# Designing a minibinder for a HicB family antitoxin

A lone tryptophan offers its broad ring at the site studied here, on the type II toxin-antitoxin system HicB family antitoxin from Capnocytophaga. Every structure and binding outcome below comes from computation, and none has been measured.

Target sequence: MKEIEIFVEKHTDGTYWGTTQNFVGVVCSCGDTMEELQHNLEEAFADNIAIAKDLGEDYANDYDDVSFVYKMDLSSFFALIPEIKISSIAKKAGLNASLVRQYKNGIATASQEQTLKIQNAVHLLGRELLSARF

Starting binder, 66 residues: SRRRRELAMLQPAYDYIENNEDQFSEDQVIVVAYQVPPGEDSPVIPIVGSVDEVLAKLRELMEELQ

The two are predicted to dock like this:
Amino acid sequence: MKEIEIFVEKHTDGTYWGTTQNFVGVVCSCGDTMEELQHNLEEAFADNIAIAKDLGEDYANDYDDVSFVYKMDLSSFFALIPEIKISSIAKKAGLNASLVRQYKNGIATASQEQTLKIQNAVHLLGRELLSARF
Amino acid sequence: SRRRRELAMLQPAYDYIENNEDQFSEDQVIVVAYQVPPGEDSPVIPIVGSVDEVLAKLRELMEELQ
């Protein structure tokens, strides 16, 4: 099973844009929600592969069974979920809050290690949210 | 606007292919599939050809949108 990475950006007009990564072609799509983007992009990907097969390109046969992973830059992520308090998520990640605000505002670019720390903190918050009962 | 959205979609496709030319053989046909926003029943538009042909077509489209 091939894993297709999709780079996701949220643009200023509120739309979500996705572009395939690490693939021998390119699929680009957008949507007004993440769900719409996923639907549109995965449909366009299937069309891309079908076209490549019709053209006789052997590489297309490697993509019959794929899974999609959507990765978003940190600025777009924090814009998507403004409910996340930056100082609180920075504490969970073990990072300086001022530095995380720079990532949110696009002033600084997080390293792979710093991005992973933020991702883990976000996942921890998600697990806490899912455990809530009222 | 639609033109700005379409240009914003095409530029990343161009950049990816240009930066990754070593992943494509000279004879390989590649497919770029993009969907013009907004996505409600928008058709998927293929750009098909060799790396050089696809890059040339993408550049032409981006120039027309400016």

The binder's first helix lies across that tryptophan, target W17, while its first strand pairs with the backbone of target V26 and C28. Each candidate is made from, and compared with, the best design so far, called the template.

## Candidate 1

Q: How does M9R rate as an edit to the binder?

A: Neutral, by prediction, so the template stays. In the first helix, binder M9 lies against target W17, C28, S29 and C30. Arginine keeps only W17 of these, but reaches target H11 and hydrogen-bonds to it. The new polar contact may offset the lost packing.

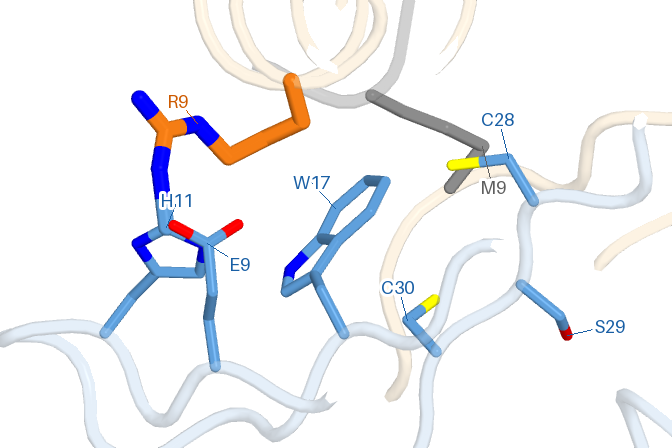
M9R near target H11, W17 and C28, with the old side chain gray, the new one orange and target residues blue. Here and below, any dashes link polar atoms that lie close in one sampled model; only those that persist from model to model count as bonds in the text.

## Candidate 2

Q: What does I30D/V31L do to affinity for the target?

A: It reduces predicted affinity and is dropped. In the first strand, binder I30 only grazes target V24 and Y59, while V31 nestles against target N48, I51 and A52. The variant has no reliable pose, so either the new charge or the longer leucine could be responsible.

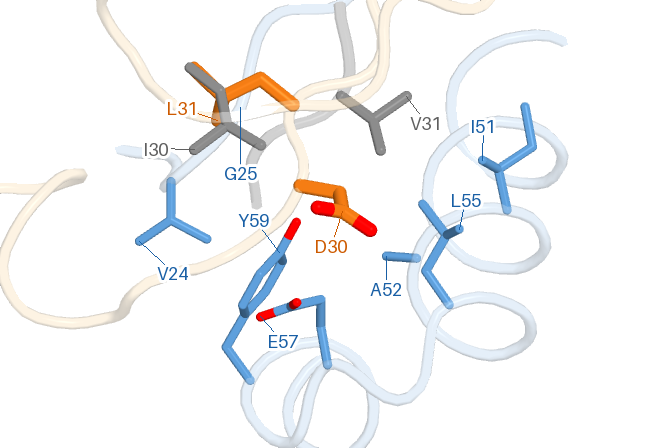
I30D/V31L laid onto the template's pose, near target V24, I51, A52 and Y59.

## Candidate 3

Q: Does the E6R/A13F variant bind more tightly or more loosely than the template?

A: More loosely, the prediction says, and the template stands. Both edits lie in the first helix, where E6 has no steady partner and A13 rests on target V26. Phenylalanine may crowd that spot, but the variant cannot be placed with confidence, and the charge reversal could also matter.

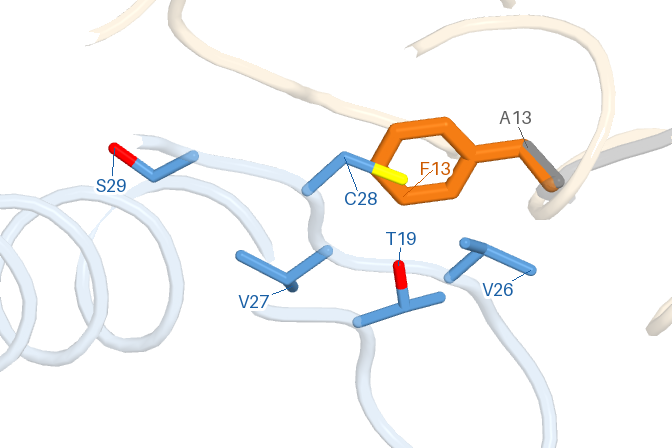
A13F laid onto the template's pose, near target T19, V26 and C28.

## Candidate 4

Q: Judge E6W/I30Q/G39A: does binding drop?

A: Yes, predicted binding drops, so the edits are discarded. Binder E6 has no lasting contact, I30 skims the target, and loop residue G39 just brushes target N40. These sparse contacts do not explain the loss, and the variant's pose is uncertain.

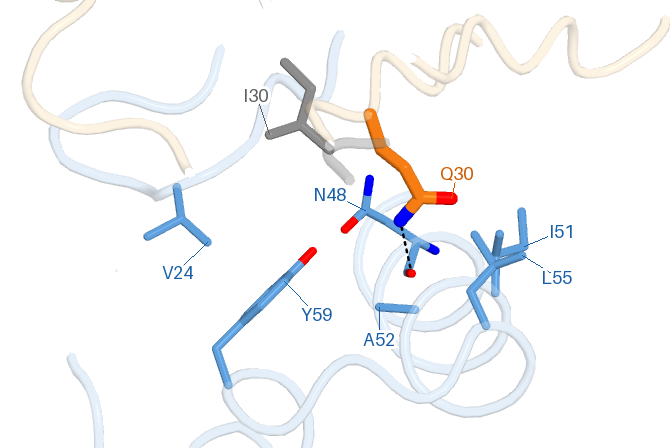
I30Q with target V24, I51 and Y59.

## Candidate 5

Q: If the binder carried R5K/A33L/Y34L, would its binding get stronger?

A: Yes, it is predicted to, and this becomes the template. In the first strand, L33 keeps the backbone hydrogen bonds to target V26 and C28, and extends its packing from target N48 to D47 and I51. Binder position 34 still only skims target C28. In the helix, K5 stays on target W17 but loses arginine's salt bridge to target D13. Leucine filling space against the target helix is a plausible source of the gain, though no candidate isolates it.

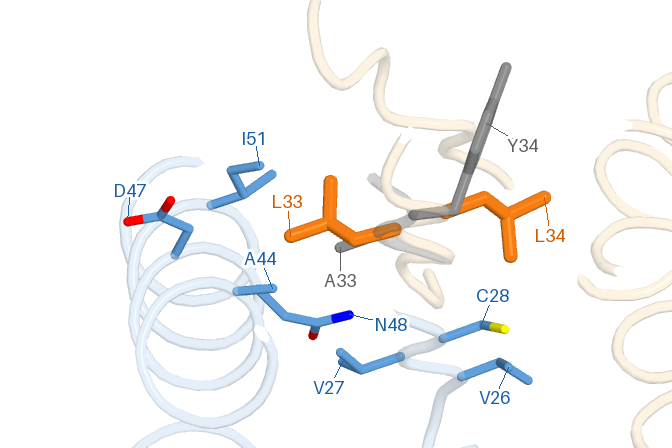
A33L/Y34L with target C28, D47, N48 and I51.

## Candidate 6

Q: How does K5I/V31E rate for binding?

A: Very harmful, by prediction, and it is not kept. In the template, binder K5 lies on target W17, and V31 meets target N48, I51 and A52. The variant finds no dependable pose. Burying a carboxylate in that largely nonpolar patch would be costly, which makes V31E the likelier cause, although K5I may contribute.

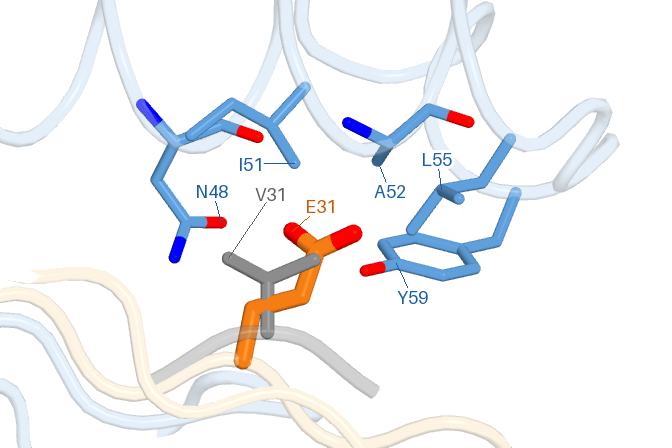
V31E with target N48, I51, A52 and L55.

## Candidate 7

Q: What does Y16E/V44T do to affinity?

A: It raises computed affinity, and both edits enter the template. In the first helix, E16 packs against target Q21 and V26 as tyrosine does, but its hydrogen bond goes to the backbone of target N22 instead of F23. Binder position 44, in the second strand, has no steady contact before or after. Glutamate may suit this target loop better, but the two edits cannot be separated.

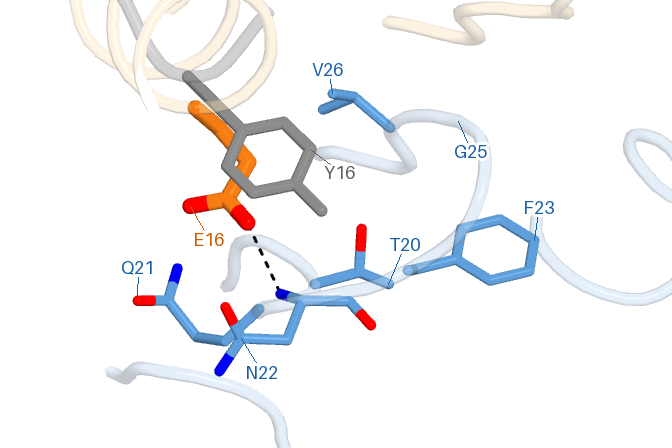
Y16E with target Q21, N22, F23 and V26.

## Candidate 8

Q: Does I30H/V32T hold the target more tightly or more loosely than the template?

A: More loosely, as modelled, so it is set aside. Binder I30 has only glancing contacts, and V32 rests on target V26. In the variant, H30 makes backbone hydrogen bonds to target V26 and N48, while T32 pairs with target V26 and C28. Those roles normally belong to binder positions 31 and 33, suggesting that the strand slips by one residue into a poorer alignment.

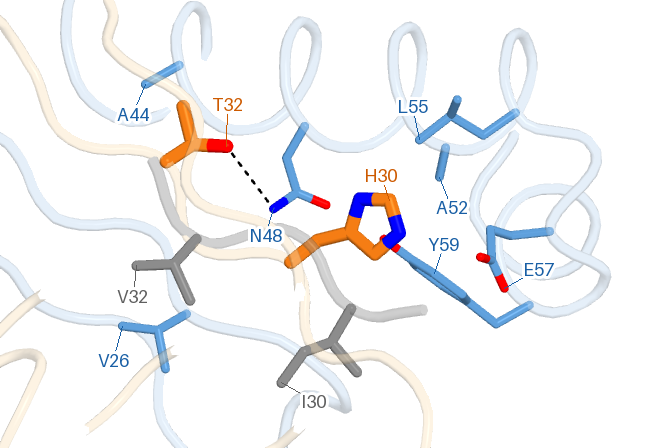
I30H/V32T with target V26, A44, N48 and Y59.

## Candidate 9

Q: Judge P46V: does binding fall?

A: No, predicted binding climbs, and the edit is carried forward. In this template, second-strand P46 has no steady target contact. Valine reaches target I51, and binder L34 settles against target C28. Valine also favors strands and restores the backbone NH that proline lacks, so it may help the binder's fold as well as its packing.

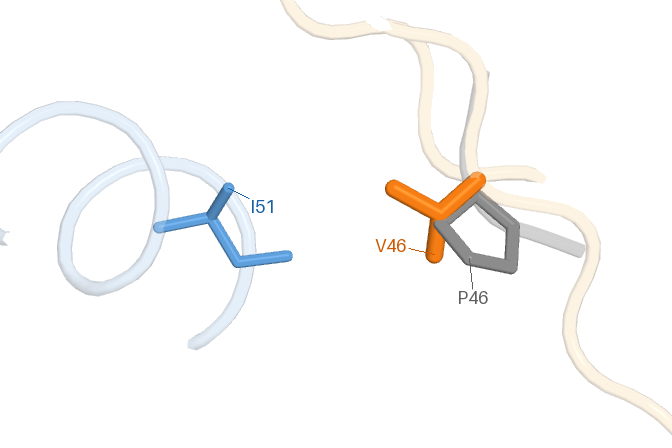
P46V with target I51.

## Candidate 10

Q: Would P12I/Q35V strengthen binding?

A: No, binding is expected to stay about the same, and the template is unchanged. In the helix, I12 packs against target T19, which proline scarcely reaches. In the first strand, V35 keeps the backbone pairing with target C28 and gains a backbone hydrogen bond to target S29, but gives up glutamine's contact with target A44. The effects may cancel, or each may be small.

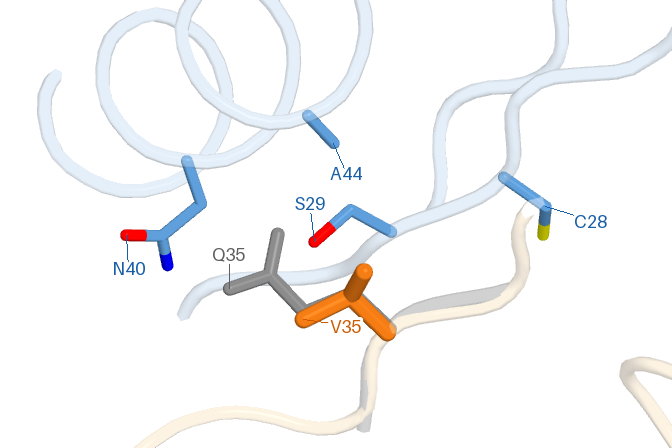
Q35V with target C28, S29, N40 and A44.

## Candidate 11

Q: How does A13W/V29L rate?

A: Harmful to predicted binding, so it is left behind. In the helix, W13 touches target C28 as well as V26. In the loop, L29 adds packing against target L55 and a backbone hydrogen bond to target E57. However, binder K5 loses target W17, and binder E16 loses target V26. The added bulk may disturb the seating of the helix.

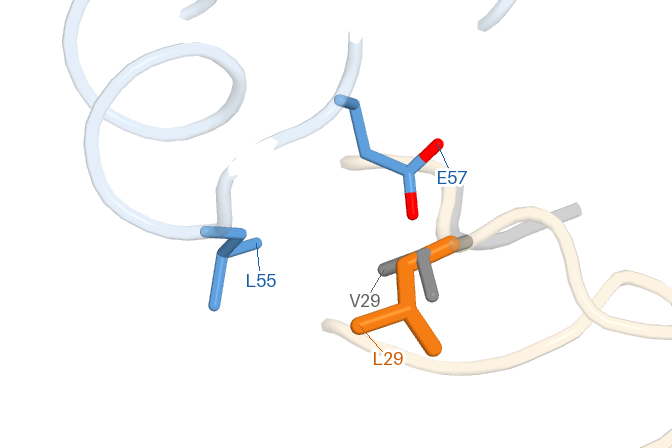
V29L with target L55 and E57.

## Candidate 12

Q: What does V31A/L34Y do to affinity?

A: It sharply reduces predicted affinity, and the template stays. Binder A31 keeps its backbone hydrogen bond to target N48, but loses the pairing with target V26 and the packing against target N48, I51 and A52. Binder Y34 meets target C28 just as leucine does. Alanine is probably too small to anchor the strand, though it is not tried alone.

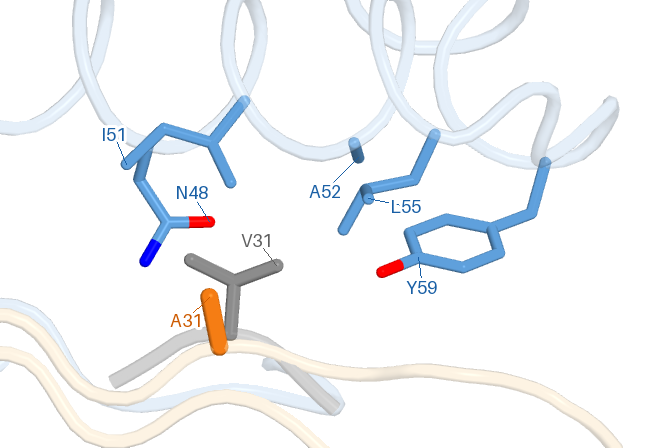
V31A with target N48, I51 and A52.

## Candidate 13

Q: Does A8T bind more tightly or more loosely than the template?

A: Neither; it is predicted to bind about as well and is not adopted. In the helix, A8 hardly reaches target H11, whereas threonine lies against target H11 and W17. Meanwhile, binder L34 loses its contact with target C28, which may offset the gain.

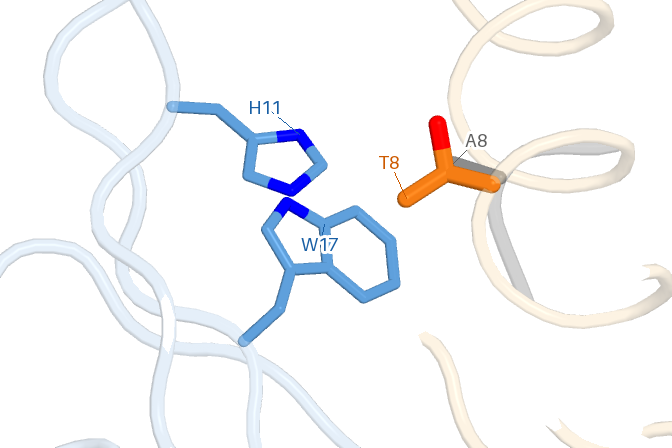
A8T with target H11 and W17.

## Candidate 14

Q: Judge K5R/P12I: does binding drop?

A: No, computed binding rises, giving a new template. Binder R5 stays on target W17 and restores the salt bridge to target D13. Binder I12 turns a faint touch on target T19 into packing against both T19 and W17, and removing proline may steady the helix. Since P12I brings no net gain alongside Q35V, neither edit can take sole credit.

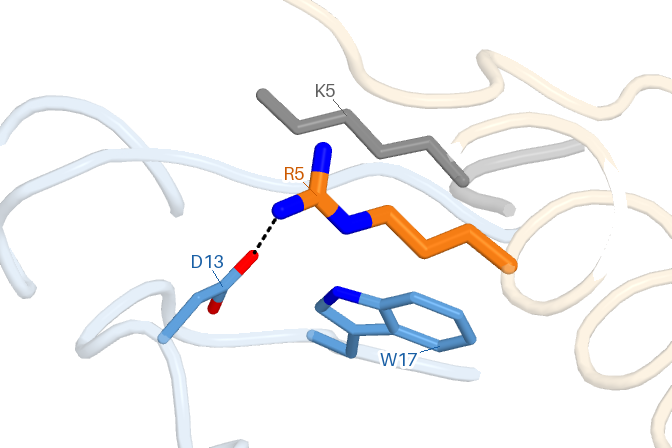
K5R with target D13 and W17.

## Candidate 15

Q: If the binder carried V36T, would binding get stronger?

A: No, it is predicted to weaken, so valine stays. Binder V36, in the loop after the first strand, has no steady target contact, and threonine only brushes target C30. The contacts do not explain this result.

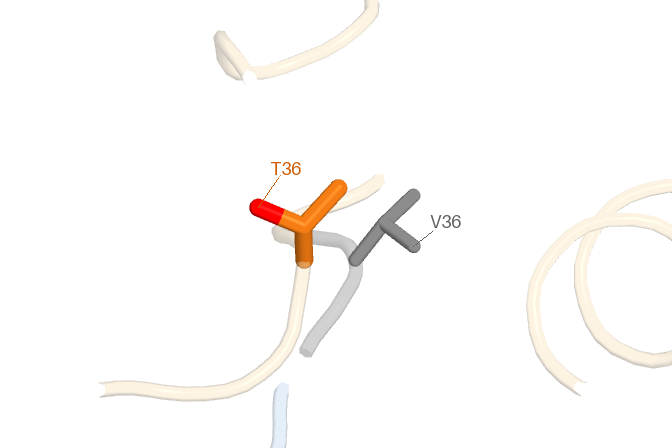
V36T, with no target residue close enough to be drawn.

## Candidate 16

Q: How does R5S/I30L rate for binding?

A: Neutral, by prediction, and the template is retained. Binder S5 still touches target W17 but has no salt bridge to target D13. Binder L30, like isoleucine, merely grazes target V24 and Y59. The salt bridge therefore looks dispensable here, unless I30L compensates for it.

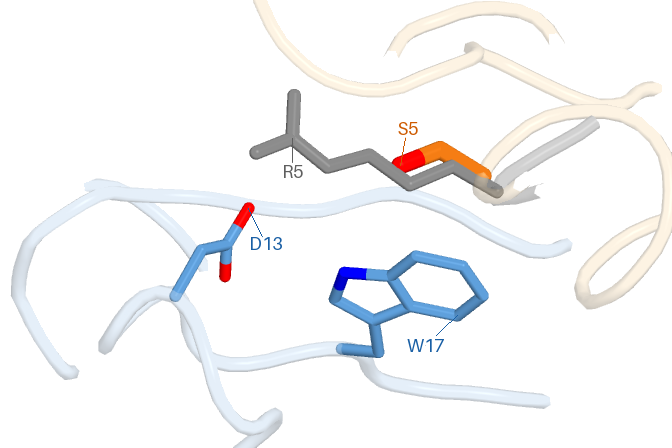
R5S with target D13 and W17.

## What this target wants

The best design is candidate 14, predicted to bind far better than the start. It carries P12I/Y16E/A33L/Y34L/V44T/P46V, with position 5 back at arginine.

Final sequence: SRRRRELAMLQIAYDEIENNEDQFSEDQVIVVLLQVPPGEDSPTIVIVGSVDEVLAKLRELMEELQ

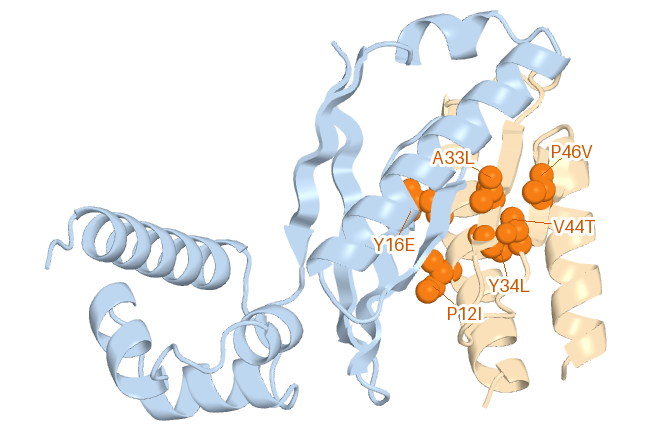
The final complex, with the target pale blue, the binder pale orange and side chains that differ from the start as orange spheres.

The predictions favor a binder strand paired with target V26 and C28 through positions 31, 33 and 35. Valine at 31 and leucine at 33 supply nonpolar packing against the target helix around N48 and I51. In the second strand, valine is favored over proline at 46, although its contact with target I51 does not persist in the final model.

On the binder's helix, the favored design covers target W17 with R5, A8, M9 and I12, while E16 hydrogen-bonds to the backbone of target N22. Binder positions 5, 8 and 9 tolerate some variation.

The predictions argue against replacing binder V31, since candidates with leucine, glutamate or alanine there all lose. They also disfavor large aromatics at 13 and polar residues at 30, though each of these warnings comes from combined edits. Threonine at 36 is disfavored on its own, so even a position with little target contact deserves care.